# Nanobody variants against a Rhodobacterales CoA-binding protein

The target is a CoA-binding protein from Rhodobacterales, possibly a single domain of it. Its site is largely helical, with adjoining strands and loops, and mixes hydrophobic side chains with several arginines.

Target sequence: MRSKSDKDLRQIFRNLNTMVMIGVSASPLKASFFVARYFVLRGVRVIPINPNYEGKELWGEKVLGKLSDVGLKTRVDIVDIFRPSVEVPMIVDDVIKNLVPLGCKTLWMQIGIKHAKAGRKSEKHGLNVIMNQCPKIEYQRLFGELRVAGFNTGIISSKIDL

Starting nanobody (VHH) sequence: QVQLVESGGGLVQAGGSLRLACIASGRTSNLKAMAWFRQAPGKEREFVAAIFLNRGITYYGESVKGRFTISRDNAKNTVYLQMNRLKPEDTAVYFCAATEILVYGGLKESDYEFWGQGTQVTVSS

The predicted pose of the binder on its target:
Amino acid sequence: MRSKSDKDLRQIFRNLNTMVMIGVSASPLKASFFVARYFVLRGVRVIPINPNYEGKELWGEKVLGKLSDVGLKTRVDIVDIFRPSVEVPMIVDDVIKNLVPLGCKTLWMQIGIKHAKAGRKSEKHGLNVIMNQCPKIEYQRLFGELRVAGFNTGIISSKIDL
Amino acid sequence: QVQLVESGGGLVQAGGSLRLACIASGRTSNLKAMAWFRQAPGKEREFVAAIFLNRGITYYGESVKGRFTISRDNAKNTVYLQMNRLKPEDTAVYFCAATEILVYGGLKESDYEFWGQGTQVTVSS
């Protein structure tokens, strides 16, 4: 399974309007919350999936219990997975069934999450597969945000794009 | 690859209203945000309003907050600027701008990749 080039990642981000996040926390101290908020503040629709928080509202979105609850009229571009690697095969099956028909083209496993067999299955169904990376960190790196973060008037700046 | 065309400018008396429109054409499916900027004679271009097309989140410059409203019709690839209680100080060329990049706030000229030719708004006393 081949790593995505910087050119490929830039195109994935230019195509991004709607992200589904599986395993998102309602706690502002958790990485999943920080990543979701980052993209929400940049105009991305972030659809949170977590049975433990089903029915709660985060950033104007109702938390859904399962992927089949994503409305049939919703287009999805990226699914971002915050669940342990052992769960990824079942999640991939669910993504193929419920999100690929909605246009999902990218399956993104967060830092510390990787599963090569499930990744190969996802690729056979037309998905771009990214493992053990954070889309927030990759976006900041590719569009220059990390290089100047924290150096404007004592406040960490997350925005540098030319 | 994306073209922006502004319309709705003109001459109006102070206290009046105008509605600007910006129609995007070409490869518009990846547009993330659209905005209005304005430039008065002898001044730098200033931010007026922005809208994120997916979620409809809006931002306004301080000098227009409460008087101007930005809105969108995604089916028509069109963004509107409703300008109420116009003042002579609002006289400027108004430019539509758009971007395919994910930006925080959308307040800066450098956030935008595509620009229209501008439409003149003149507010007389």

All structures and binding effects here are computed predictions, not experimental measurements. Numbering is sequential along each chain, without an antibody scheme, and residues belong to the binder unless assigned to the target.

## K32G, Y59M and L102V

Swapping K to G at position 32, Y to M at position 59 and L to V at position 102 ranks much lower than the starting design, which remains the parent sequence. No reliable pose emerges. In the parent, K32 (CDR1) hydrogen-bonds to the backbone of target R14 and L16, while L102 (CDR3) rests against target F39, R42, V44 and Y139. Shortening both plausibly removes anchors; Y59 (CDR2) has no steady contact to lose.

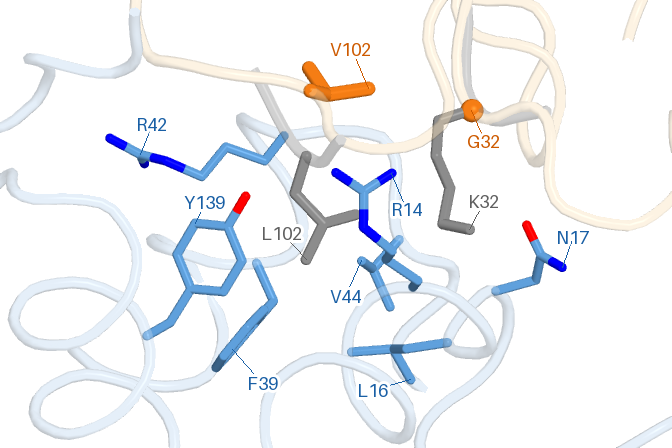
L102V and K32G overlaid on the parent pose near target R14, L16, F39 and Y139, with old side chains gray, new ones orange and target residues blue. The close-ups each come from a single predicted structure, whose polar contacts are dashed; a bond that most other predictions lack is treated as absent in the text.

## N30S and F52Y

The variant with N to S at position 30 and F to Y at position 52 is predicted to bind more weakly. In CDR1, the shorter serine loses a hydrogen bond to target N15. In CDR2, Y52 gains one to the backbone of target L41, but E113 loses its salt bridge with target R14. The losses apparently outweigh the gain.

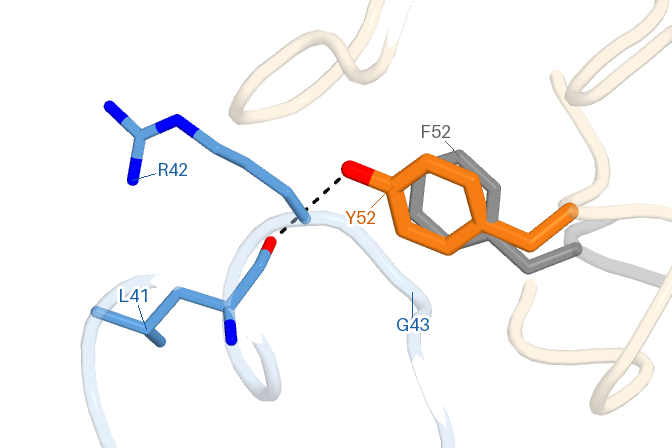
F52Y beside target L41, R42 and G43.

## I101L

Changing I to L at position 101 ranks higher and is carried forward. Both isomers sit against target F143 from CDR3, so the contacts do not explain the gain, though leucine's shape may fit better.

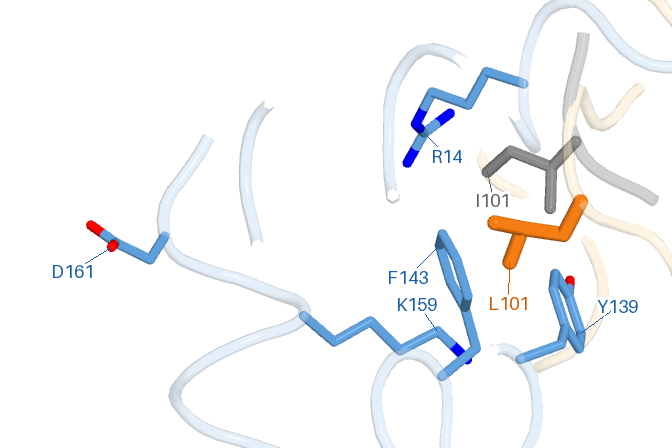
I101L with target R14, Y139 and F143.

## N30Y and L102F

Together, N to Y at position 30 and L to F at position 102 are computed to be unfavorable. Y30 hydrogen-bonds to target Q11 instead of N15, and F102 trades target F39 for L16. The salt bridge from E113 to target R14 also disappears. Either larger ring could be responsible.

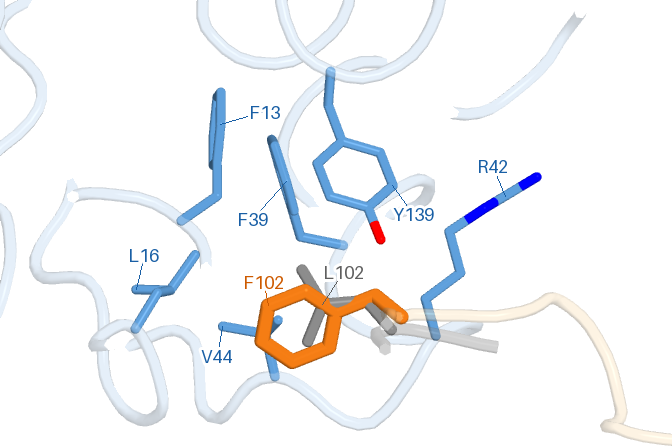
L102F among target L16, F39, V44 and Y139.

## F52L and L107E

Swapping F to L at position 52 and L to E at position 107 is predicted to boost binding, and both enter the parent sequence. L52 still lies against target R42 and G43, while the pose shifts and N54 gains a hydrogen bond to the backbone of target G43. Position 107 in CDR3 has no steady contact either way. The smaller leucine may let CDR2 settle closer, but its effect is not isolated.

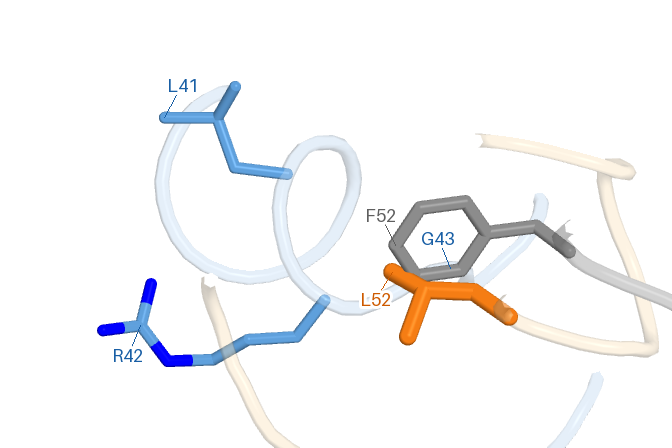
F52L next to target L41, R42 and G43.

## V103E

A swap of V to E at position 103 is predicted to destabilize the complex greatly. This CDR3 valine only grazes target L41 and R42, whereas glutamate meets target F143 and G144 in a shifted pose. L52, R55 and L102 each lose a packing contact. Placing a charge against a nonpolar ring may add to the cost.

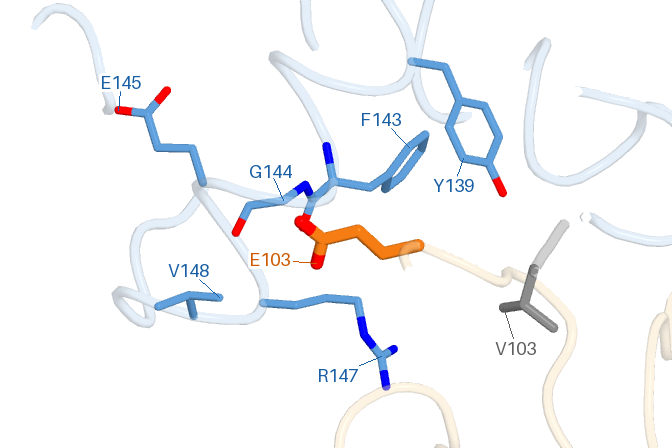
V103E near target F143 and G144, with the old binder overlaid on the new pose.

## N54Y, L102M and E113Y

Combining N to Y at position 54, L to M at position 102 and E to Y at position 113 is predicted to stabilize the complex, and all are kept. In CDR2, Y54 gives up hydrogen bonds to the target backbone, bonds to target T18 instead and lies against target N17 and R45. Flexible M102 leaves target V44 and reaches target F13 and L16, retaining F39 and Y139.

In CDR3, Y113 exchanges the salt bridge with target R14 for contact with target R147 and G150 and a hydrogen bond to the backbone of target L146. Broader packing probably helps, although no single swap can be credited.

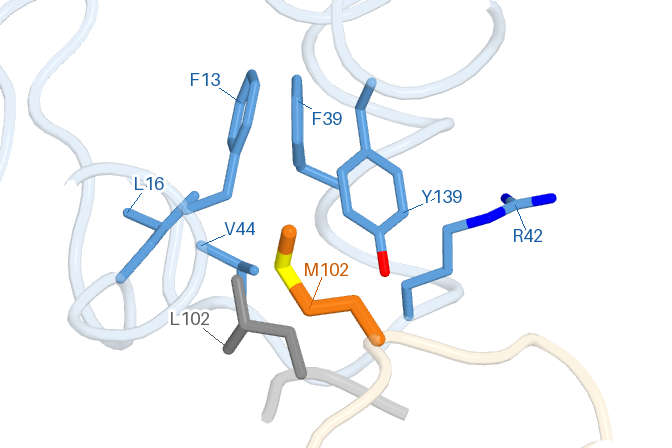
L102M among target F13, L16, F39 and Y139.

## L52V, R55K and Y104F

With L to V at position 52, R to K at position 55 and Y to F at position 104, the variant ranks much lower. V52 scarcely reaches target R42 and G43, and K55 in CDR2 loses the salt bridge with target E61. F104 in CDR3 retains target L41 and R42, making the CDR2 swaps the likelier cause.

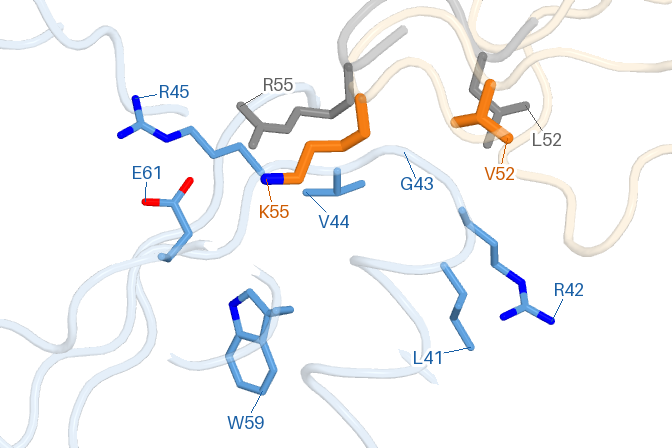
R55K and L52V with target R42, G43, R45 and E61.

## R55Q

Changing R to Q at position 55 is predicted to diminish binding sharply. Neutral glutamine hydrogen-bonds to the backbone of target V40 and V44 but cannot form the salt bridge with target E61. The pose shifts and N30 loses its hydrogen bonds. Arginine's ion pair seems worth its proximity to the positive target R45.

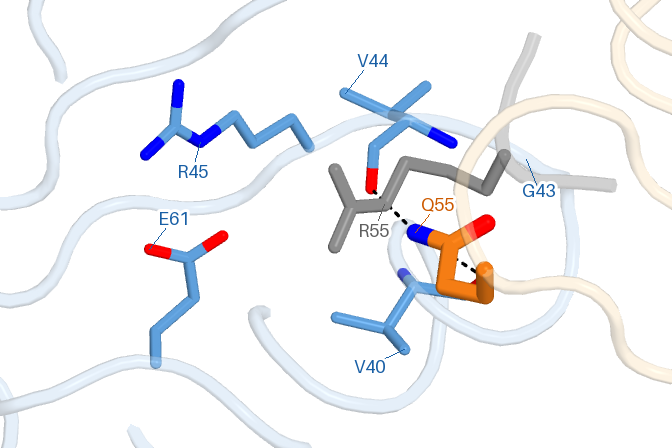
R55Q near target V40, V44, R45 and E61.

## L101I

Reverting L to I at position 101 ranks lower. In the current parent sequence, leucine touches target F143, L146, R147 and F151, of which isoleucine keeps only F143. N30 also loses its hydrogen bonds. Branching next to the backbone appears to suit this patch less well.

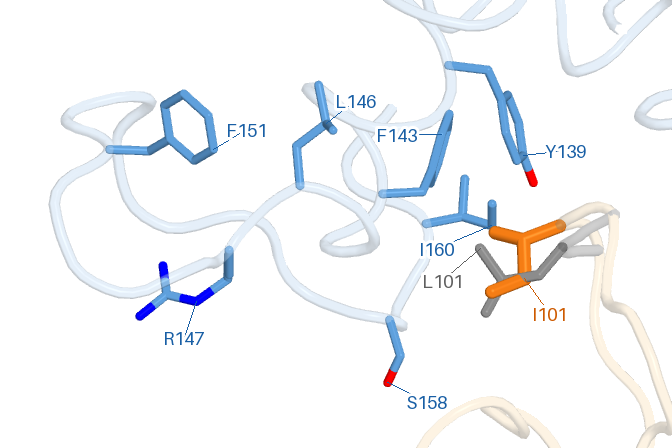
L101I with target F143, L146, R147 and F151.

## R55K, Y104W and D111E

Swapping R to K at position 55, Y to W at position 104 and D to E at position 111 is computed to be highly unfavorable. The binder cannot be placed reliably, so the cause is unclear. Although charges are conserved, the swaps may disturb the salt bridges from R55 to target E61 and from D111 (CDR3) to target R147.

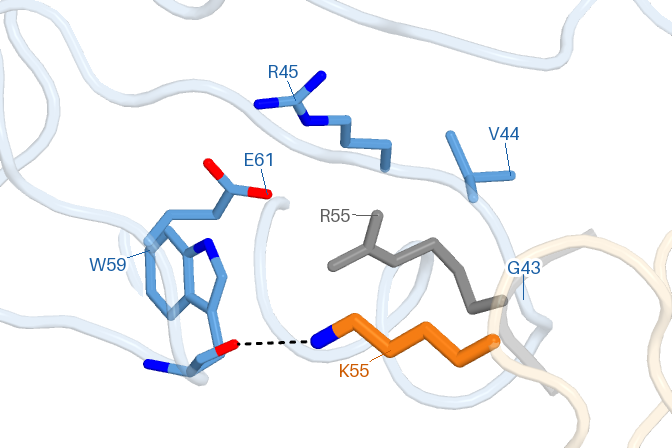
R55K beside target G43, R45 and E61.

## Y54R and D111E

The variant carrying Y to R at position 54 and D to E at position 111 is predicted to bind much more weakly. R54 loses the hydrogen bond to target T18 and brings positive charge near target R45. The longer E111 fails to keep the salt bridge with target R147. Both electrostatic changes may contribute.

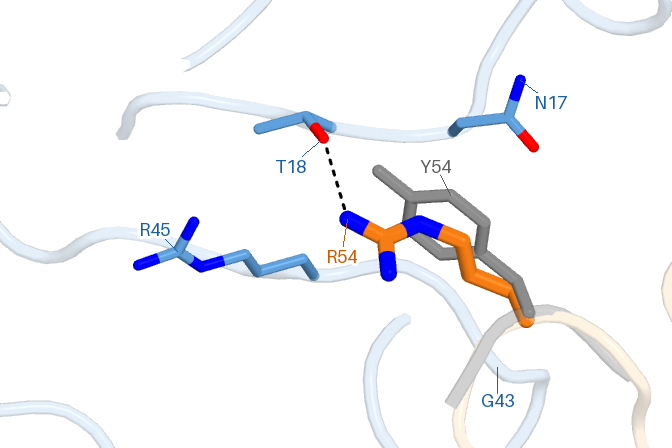
Y54R with target N17, T18, G43 and R45.

## L52S and Y104R

Pairing L to S at position 52 with Y to R at position 104 is predicted to diminish binding. Small, polar serine loses contact with target R42 and G43, while R104 still lies against target L41 and R42. The missing leucine packing is a plausible cause.

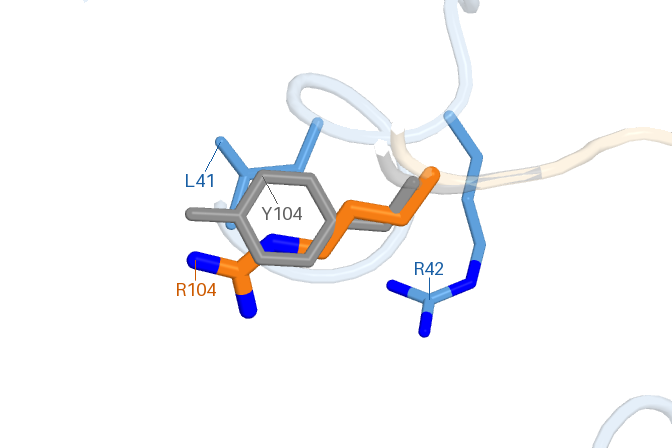
Y104R beside target L41 and R42.

## I57V

A swap of I to V at position 57 ranks far lower. This CDR2 isoleucine merely brushes target V40 and G43, and valine makes no lasting contact. Elsewhere, Y113 loses its hydrogen bond to target L146 and its packing against target R147. The local contacts do not explain so large an effect.

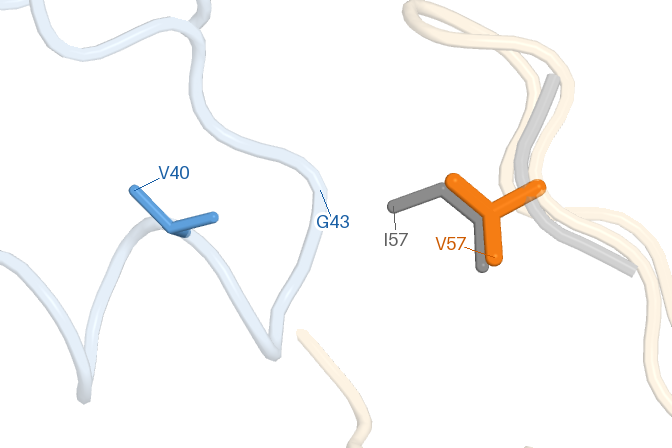
I57V near target V40 and G43.

## K32Q

Changing K to Q at position 32 is predicted to destabilize the complex severely. Lysine hydrogen-bonds to the backbone of target R14, and with glutamine no dependable pose is found. Its reach or charge may be needed to secure CDR1.

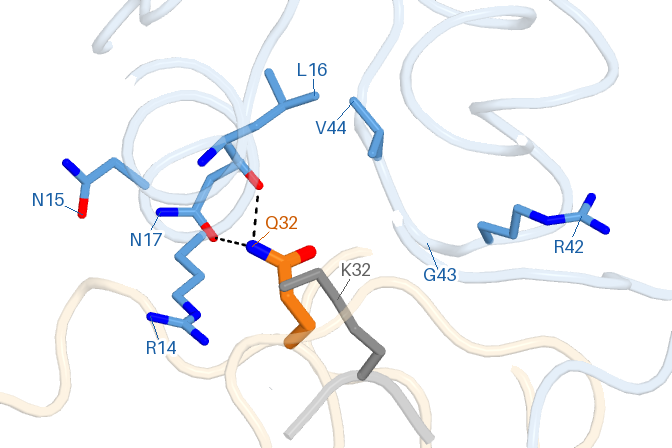
K32Q with target R14, N15, L16 and N17.

## K32P, Y59W and L101F

Together, K to P at position 32, Y to W at position 59 and L to F at position 101 rank much lower. The pose is unresolved. Proline cannot donate lysine's hydrogen bond, which alone might suffice given the glutamine variant. Added bulk at 59, near target L41, or at 101 cannot be judged separately.

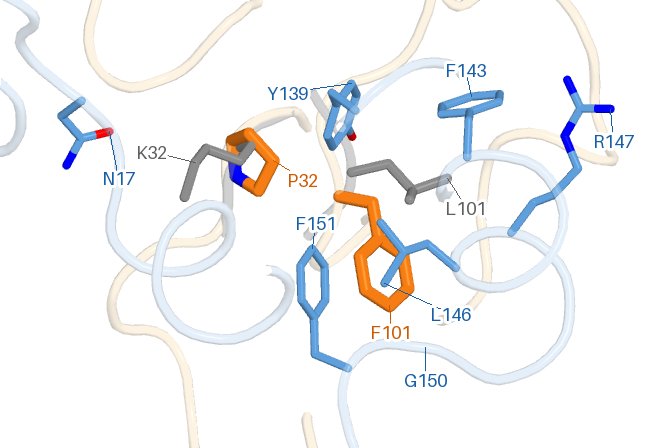
L101F and K32P overlaid on the parent pose near target N17, F143, L146 and F151.

## L101R and Y113D

Swapping L to R at position 101 and Y to D at position 113 is computed to be strongly unfavorable. R101 only skims target Y139 and F143, and D113 loses tyrosine's contacts without pairing with target R147. This patch appears to prefer nonpolar or aromatic surfaces from these positions.

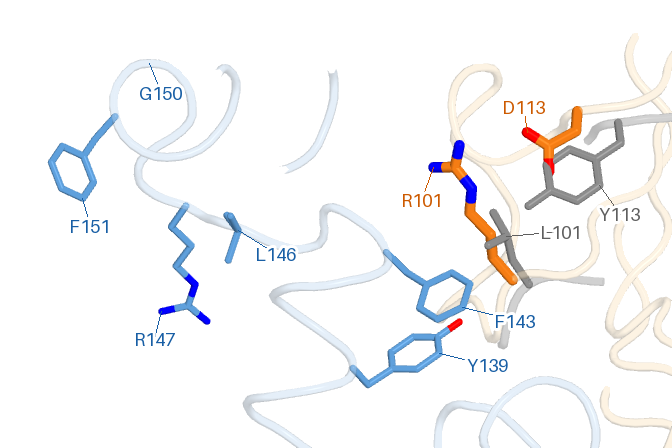
L101R and Y113D with target F143, L146, R147 and G150.

## V103W

With V to W at position 103, the variant is predicted to bind far more weakly. Valine now rests against target F143, whereas tryptophan yields no credible pose, perhaps because its rings do not fit.

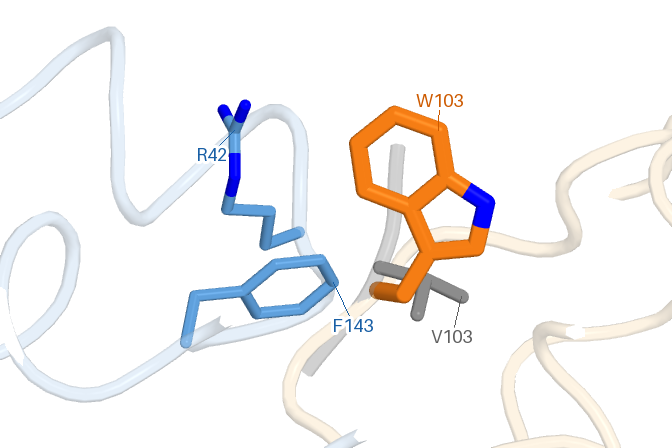
V103W overlaid on the parent pose beside target R42 and F143.

## The best design and what the predictions favor

The best design ranks far higher than the start and has a confidently predicted interface. It carries F52L, N54Y, I101L, L102M, L107E and E113Y.

Final sequence: QVQLVESGGGLVQAGGSLRLACIASGRTSNLKAMAWFRQAPGKEREFVAAILLYRGITYYGESVKGRFTISRDNAKNTVYLQMNRLKPEDTAVYFCAATELMVYGGEKESDYYFWGQGTQVTVSS

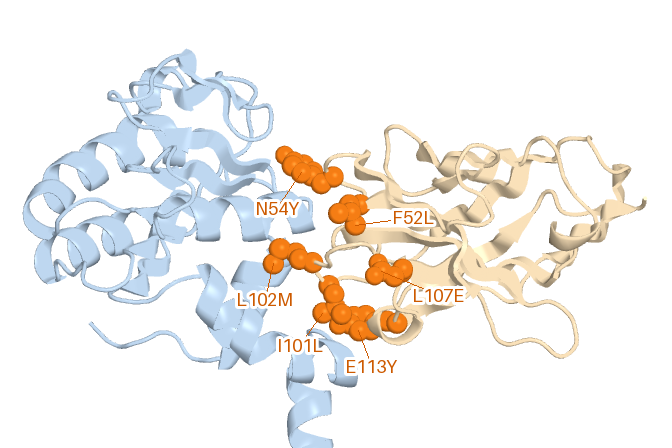
The final complex, with the target pale blue, the binder pale orange and side chains that differ from the start as orange spheres.

The predictions favor a hydrophobic CDR3 center: leucine at 101 against target F143, L146 and F151, methionine at 102 toward target F13, L16 and F39, and compact valine at 103. Around it, they favor leucine at 52 and tyrosines at 54 and 113 that both pack and hydrogen-bond. Among the retained swaps, only leucine at 101 is supported in isolation.

The favored polar anchors are K32 at the backbone of target R14 and R55 at target E61, with less direct support for N30 at target N15 and D111 at target R147. The predictions argue against charge at 101 or 103, a bulky ring at 103, positive charge at 54 and shortening I57. Even conservative swaps at the polar anchors appear risky.